# Side-chain choices in a nanobody against a Sphingomonas RNA methylase domain protein

The target is a ribosomal RNA adenine methylase transferase N-terminal domain-containing protein from Sphingomonas, possibly just one domain of it: MSGPVNDWLNFVQRMARNPRAIGAISPASAALAETMAAQVDFSAPGRVLELGPGTGAVTKALIRRGMGTEKVVAIEADATFARLLRGRFPGLDVVEGDATDARRLERLGPFSAIISSLPLLNFPNHERVALVRELLRLVPPGAPFVQYSYGVKPPLPRSADLKVTLAARVWRNLPPARIWLFQTRGADALETERVWEKVG

The starting nanobody has 120 residues: EVQLLESGGGEVQPGGSLRLSCAASGFTISDYDTSWYRQAPGKQREWVSVILPLGGTYYAESVKGRFTISRDNAKNTLYLQMSSLRAEDTAVYYCAKLTISFSGTRKYYWGQGTLVTVKP

The two are predicted to dock like this:
């Protein structure tokens, strides 16, 4: 019978054999994980939605900063990693699922933030933009979609209604990483202005 | 079995309009990213538009403002309303279903296509 350590070793072996097929996602270092978790406001109502936690480095940082497991829901497509995470973090809500299943994710809400290890650089630009904008509909206006990536270029283009901010550079990671915040502003700002007009 | 069946193609004059339909079976259309692609003779297939489960819609720059994607969930059907058609819109139009894993694996399911011809 496989235990949690053997499941983790199986994931590492799959990454080593097929890194491009899995995407070029390394397990996050403690420095990267802490810097990612620092972008989240745990005092805001709703849970933090973690996409693709893998071995749980970012998950651990989120649980620590959230003072327990109650503030985090983790979505993991790989059954081996889902099982590992449940073993590592008793009480953590681990849902086996896919990032494109936004209707299922909506039912798990409300969410205060999204934190993501998705391999966005492997997607064509129109797929990246569509996916991130759909997932941002799951959080209040201005709430962050926290994403790390490698390299210097932002993983999404800026637009009038989509704010893309470099939040941090993490040099103590192999390879070095950048942390980006994605937030809606244009359409959500217009909706907010309409609400103000109705109240006024 | 996932099936996508396009219809509504035909010949139209420049400036004209057409509405394409894509009847889906084997899945619920509102649960997935569903999109239109097109392929002109001698060219690669290119993305045209997508509608996402929560209703977000996105367009290629070349069609923005002229094409509108929509769906009818009761009929399990995807639509593309095309207006102000131009000669460069002549192509076989395909509807597609996309799934993406967290690992970045992308899987497309394609229809057979419907021909749109914009005559000079």
């Amino acid at each position: 019978m496989s235990g949690p350590v053997n499941d983790w070793l199986n994931f590492v072996q799959r990454m080593a054999r097929n890194p491009r097929a899995i995407g070029a996602i390394s397990p996050a270092s403690a420095a990267l994980a802490e810097t990612m978790a620092a972008q989240v406001d745990f005092s805001a109502p709703g849970r933090v939605l973690e996409l693709g936690p893998g071995t749980g480095a970012v998950t651990k940082a989120l649980i620590r900063r959230g003072m327990g497991t109650e503030k985090v829901v983790a979505i993991e497509a790989d059954a081996t990693f889902a099982r590992l995470l449940r073993g590592r973090f008793p009480g953590l809500d681990v849902v086996e699922g896919d990032a494109t299943d936004a209707r299922r994710l909506e039912r798990l809400g409300p969410f205060s933030a999204i934190i993501s290890s998705l391999p966005l650089l492997n997607f064509p630009n129109h797929e990246r933009v569509a996916l991130v904008r759909e997932l941002l509909r799951l959080v209040p206006p201005g709430a962050p979609f926290v994403q790390y990536s490698y390299g210097v270029k932002p993983p999404l283009p800026r637009s009038a209604d989509l704010k893309v901010t470099l939040a941090a550079r993490v040099w103590r990671n192999l390879p070095p990483a950048r942390i980006w915040l994605f937030q809606t502003r244009g359409a959500d700002a217009l909706e907010t202005e309409r609400v103000w007009e109705k109240v006024g | 079995e996932v099936q996508l069946l396009e219809s509504g193609g035909g010949e139209v004059q420049p400036g004209g309009s057409l509405r394409l339909s894509c009847a889906a079976s084997g899945f619920t259309i509102s649960d997935y990213d569903t999109s239109w692609y097109r392929q002109a003779p001698g060219k690669q297939r290119e993305w045209v538009s997508v509608i996402l489960p929560l209703g977000g819609t996105y367009y290629a720059e070349s069609v923005k403002g002229r094409f509108t994607i929509s769906r009818d969930n009761a009929k399990n059907t995807l639509y593309l309303q095309m207006s102000s058609l131009r000669a460069e819109d002549t192509a076989v139009y395909y509807c597609a279903k996309l799934t993406i894993s967290f690992s970045g694996t992308r899987k497309y399911y394609w229809g057979q296509g419907t021909l749109v011809t914009v005559k000079p």

The site includes a largely hydrophobic pocket around target Leu51, Ile75 and Leu118, the neighboring stretch from Asp98 to Glu106, and a loop and helix running from Phe123 to Leu138. Numbering is sequential along each chain, with no antibody scheme. Every structure and outcome here is a computational prediction, not a measurement.

## CDR3 and the pocket

The first mutant changes binder phenylalanine 102 to methionine and is predicted to be neutral. Methionine touches less of the pocket but still reaches target Ile75, Ala77 and Leu118, so a flexible hydrophobic chain seems an adequate substitute for the ring. The parent sequence, meaning the best design so far, stays unchanged.

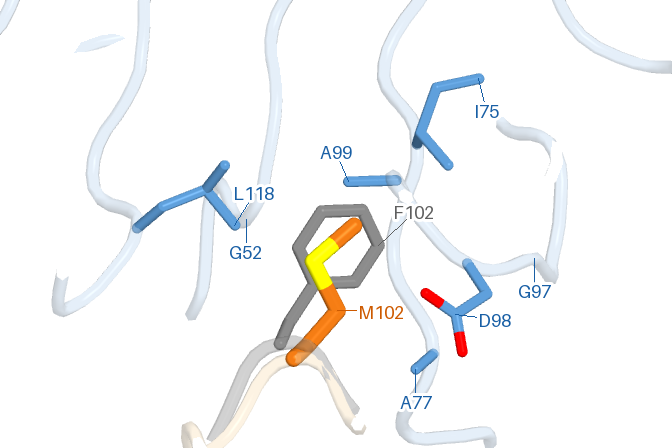
Binder phenylalanine 102 (gray) to methionine (orange), with target residues including Ile75, Ala77 and Leu118 in blue. Only one of the repeated predictions is pictured each time, with dashes for its possible hydrogen bonds; the text follows the consensus of the predictions, so the two can differ.

Changing binder glycine 104 to phenylalanine is computed to be unfavorable. The glycine only grazes target Pro119 and Phe123. A ring may crowd this spot or alter the loop, but the mutant cannot be placed reliably enough to tell.

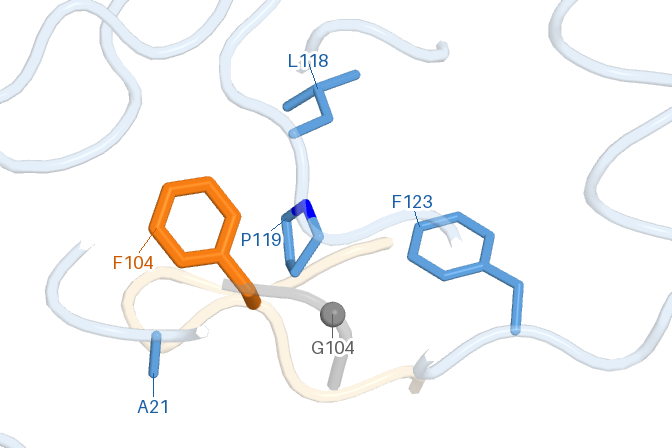
Glycine 104 to phenylalanine, with target Ala21, Leu118, Pro119 and Phe123.

The binder's tyrosine 108 to phenylalanine mutant scores below the parent sequence. Tyrosine hydrogen-bonds to target Glu127, and phenylalanine lacks the necessary hydroxyl. That is a plausible cause, although the mutant's binding geometry is uncertain.

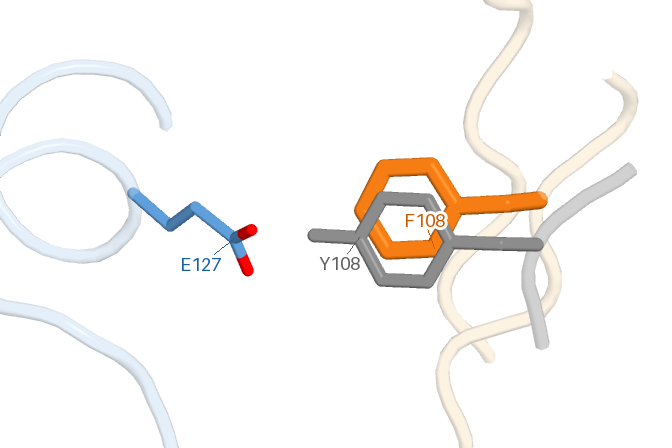
Tyrosine 108 to phenylalanine, with target Glu127.

Editing binder isoleucine 100 to asparagine is predicted to be neutral and is not carried forward. Packing against target Thr100 and Phe123 fades and the nanobody shifts, while binder Phe102 gains a backbone hydrogen bond to target Asp98. These changes may offset each other.

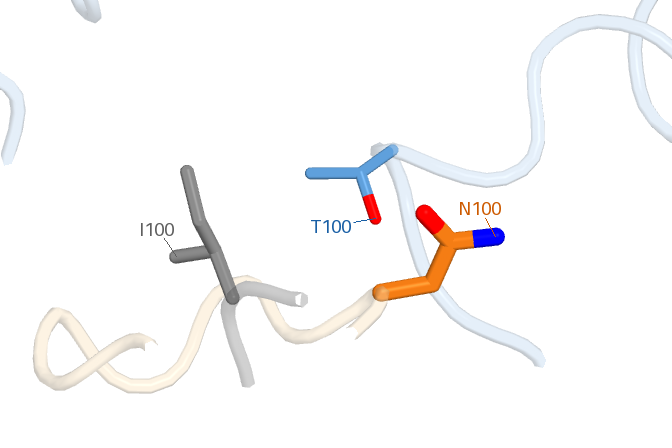
Isoleucine 100 to asparagine near target Thr100, with the old binder superimposed on the new pose.

## CDR1 and neighboring contacts

The mutant with binder tyrosine 32 to lysine scores far above the parent sequence. Tyrosine has no consistent partner, whereas lysine forms a salt bridge with target Asp101. Backbone hydrogen bonds also appear from binder Ser30 to target Arg103 and from binder Ile100 to target Ala99, so the gain may reflect both charge pairing and better seating of the loops. Lys32 is carried forward.

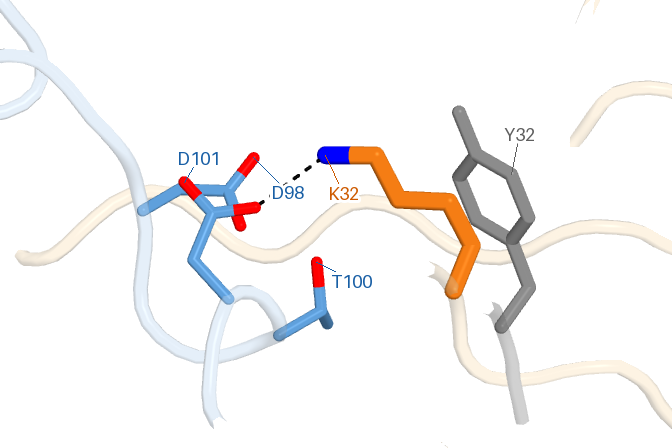
Tyrosine 32 to lysine, with target Asp98, Thr100 and Asp101.

The next mutant combines binder aspartate 33 to tryptophan, leucine 52 to glycine and phenylalanine 102 to methionine, and is computed to be strongly favorable. Where aspartate simply rests against target Thr100, tryptophan hydrogen-bonds to that residue's backbone and covers target Ala130, Leu131 and Glu134. Binder Leu52 occupies part of that surface beforehand, so glycine may make room for the indole.

Binder Gly55 gains a backbone hydrogen bond to target Glu134 and binder Met102 sits in the pocket, although the Lys32 salt bridge drops out. Since methionine alone is neutral in the earlier background, the other two edits probably drive the gain, but their effects cannot be separated. All three enter the parent sequence.

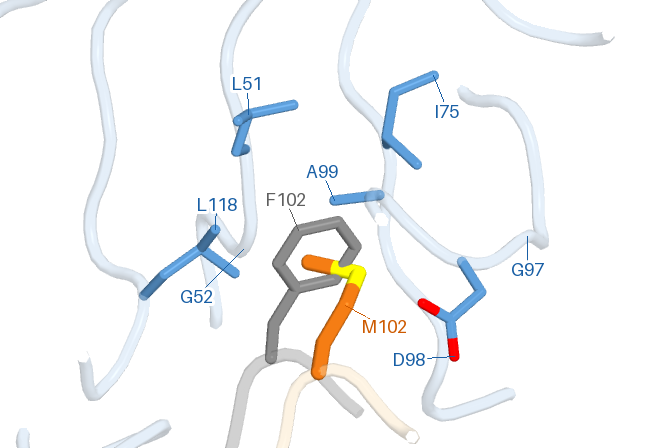
Phenylalanine 102 to methionine, with target residues including Leu51, Ile75 and Leu118.

## CDR2 and the helix around target Glu134

Changing binder glycine 55 to leucine is predicted to be deleterious. Its backbone hydrogen bond to target Glu134 gives way to glancing contacts, and binder Tyr58 moves off target Ala130 and Arg133. Glycine probably permits a turn that leucine holds less easily.

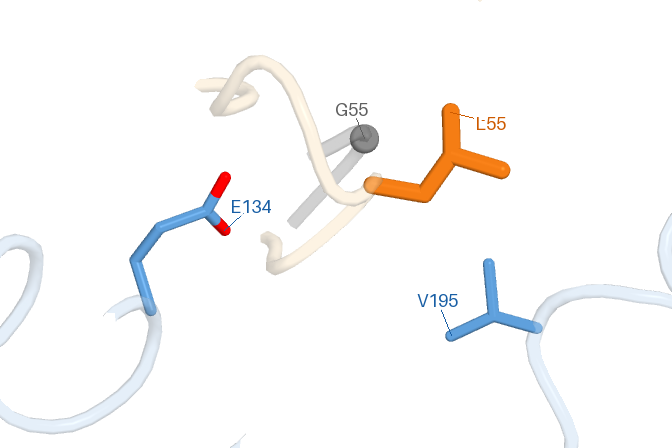
Glycine 55 to leucine, with target Glu134 and Val195.

Binder leucine 54 to isoleucine scores level with the parent sequence, which keeps leucine. Both isomers nestle among target Ala102, Arg103, Glu106, Glu134, Arg137 and Leu138. A backbone hydrogen bond to Arg137 disappears at no evident cost.

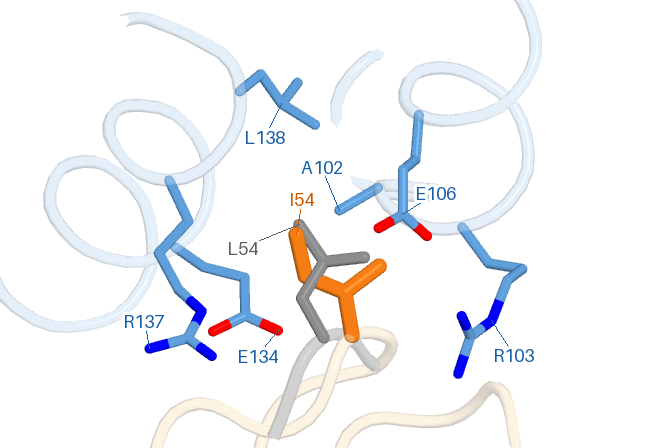
Leucine 54 to isoleucine, with target residues including Ala102, Glu134, Arg137 and Leu138.

Together, binder leucine 54 to phenylalanine, glycine 56 to aspartate and serine 103 to threonine are computed to be strongly unfavorable. Phenylalanine keeps leucine's packing partners, but binder positions 54 to 56 all lose their backbone hydrogen bonds to target Glu134. The aspartate pairs with target Arg137 while bringing negative charge close to Glu134, and the threonine loses serine's backbone bond to target Asn122. This mutant alone cannot apportion the damage.

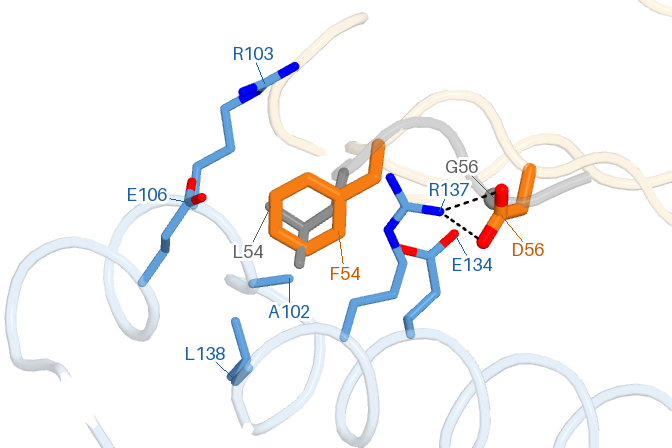
Leucine 54 to phenylalanine and glycine 56 to aspartate, with target residues including Glu134 and Arg137.

On its own, binder glycine 56 to aspartate scores far below the parent sequence. The salt bridge to target Arg137 forms, but binder positions 55 and 56 lose their backbone bonds to target Glu134, and binder Leu54 loses contact with target Glu106 and Leu138. A new charge pair apparently cannot compensate for disturbing this turn.

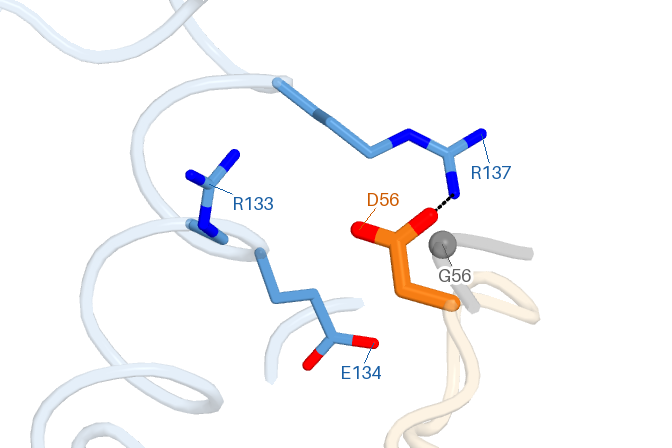
Glycine 56 to aspartate, with target Arg133, Glu134 and Arg137.

A mutant carrying binder valine 50 to glycine, leucine 54 to glycine and glycine 104 to serine is predicted to be strongly deleterious. It yields no dependable model of the complex. Val50 and Gly104 only brush the target in the parent sequence, so removing the well-packed Leu54 is the likeliest cause, though it is not isolated.

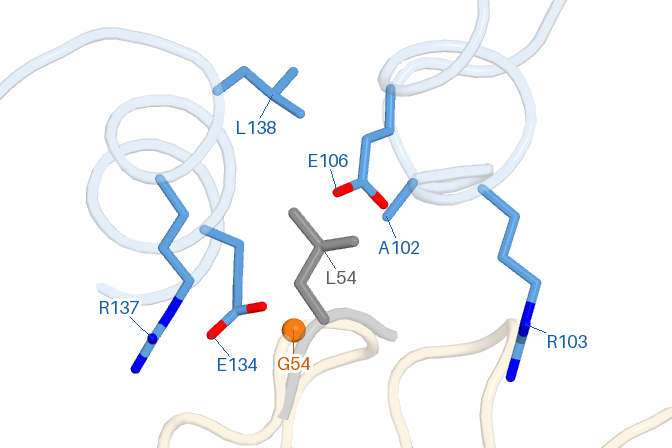
Leucine 54 to glycine, with target residues including Ala102, Glu106 and Leu138.

## Around target Thr100 and the CDR3 rim

Binder isoleucine 100 to alanine is predicted to be neutral and is not retained. It gives up packing on target Thr100 and Phe123 and a backbone bond to Thr100, while binder Tyr37 gains a hydrogen bond to target His126. As with asparagine, isoleucine's packing looks dispensable.

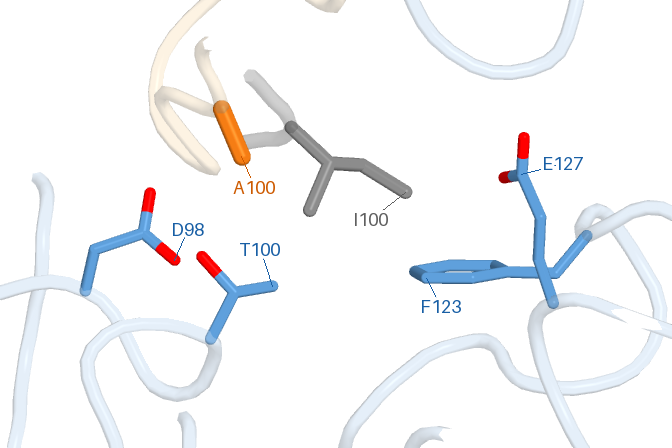
Isoleucine 100 to alanine, with target Asp98, Thr100, Phe123 and Glu127.

With binder threonine 105 to isoleucine, the mutant scores about the same as the parent sequence, so threonine stays. Threonine scarcely reaches target Arg20 and isoleucine finds no lasting contact, consistent with a peripheral position.

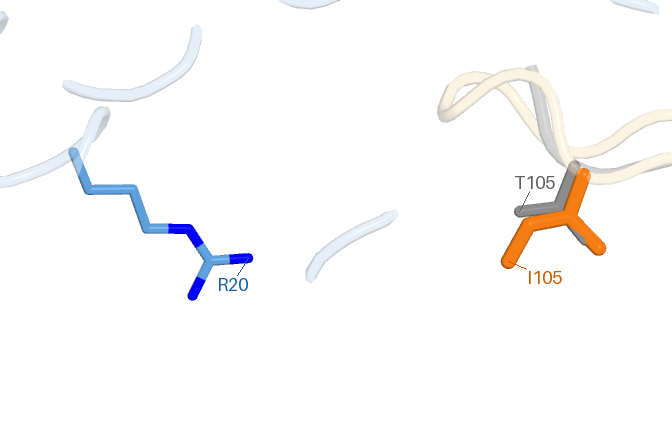
Threonine 105 to isoleucine, with target Arg20.

Changing binder proline 53 to aspartate is predicted to be beneficial. Proline offers only packing, against target Ala102 and Glu134, while aspartate hydrogen-bonds to the backbone of target Ala102 and Arg103. Those residues begin a helix, where exposed amide groups suit a carboxylate, and this capping may outweigh repulsion from nearby Glu134. Binder Lys32 also regains its salt bridge to target Asp101. Asp53 joins the parent sequence.

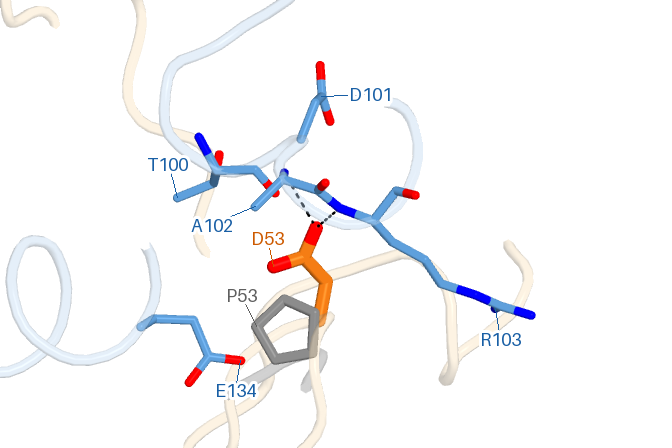
Proline 53 to aspartate, with target residues including Ala102, Arg103 and Glu134.

Binder isoleucine 100 to tyrosine is computed to be strongly unfavorable. The ring lies against target Thr100, Phe123 and Glu127, but backbone bonds to target Ala99 and Thr100 vanish, as does binder Lys32's salt bridge. Since alanine and asparagine are tolerated in earlier backgrounds, excess bulk displacing the loop is a reasonable explanation.

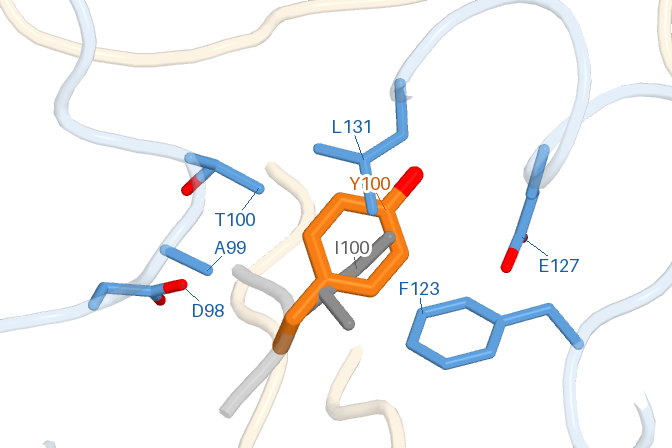
Isoleucine 100 to tyrosine, with target residues including Ala99, Thr100, Phe123 and Glu127.

## The whole interface

The best design carries Lys32, Trp33, Gly52, Asp53 and Met102, and scores far above the start: EVQLLESGGGEVQPGGSLRLSCAASGFTISDKWTSWYRQAPGKQREWVSVIGDLGGTYYAESVKGRFTISRDNAKNTLYLQMSSLRAEDTAVYYCAKLTISMSGTRKYYWGQGTLVTVKP

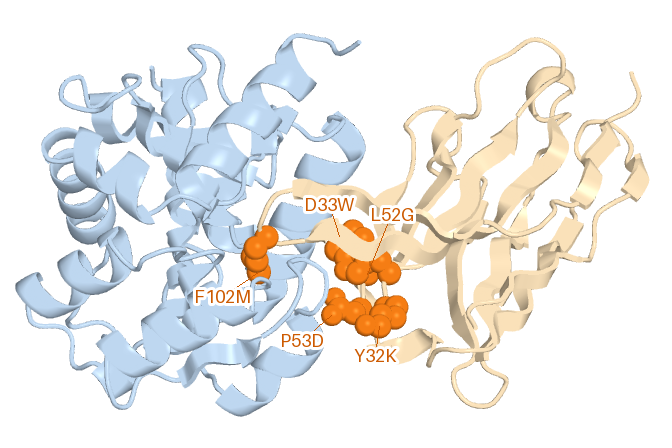
The final complex, with the target pale blue, the binder pale orange and side chains that differ from the start as orange spheres.

In CDR1, the predictions favor lysine at binder position 32, facing target Asp101, and tryptophan at 33 against the helix, accompanied by glycine at 52 in CDR2. They also favor a helix-capping aspartate at 53, a branched aliphatic residue at 54, and glycines at 55 and 56 that present their backbone to target Glu134. In CDR3, either methionine or phenylalanine at 102 suits the pocket, while tyrosine at 108 supplies a hydroxyl for target Glu127.

The models disfavor aromatic bulk at binder positions 100 and 104, leucine at 55, and probably stripping the side chain from 54. Aspartate at 56 is also predicted to be a poor choice, even though it adds a salt bridge.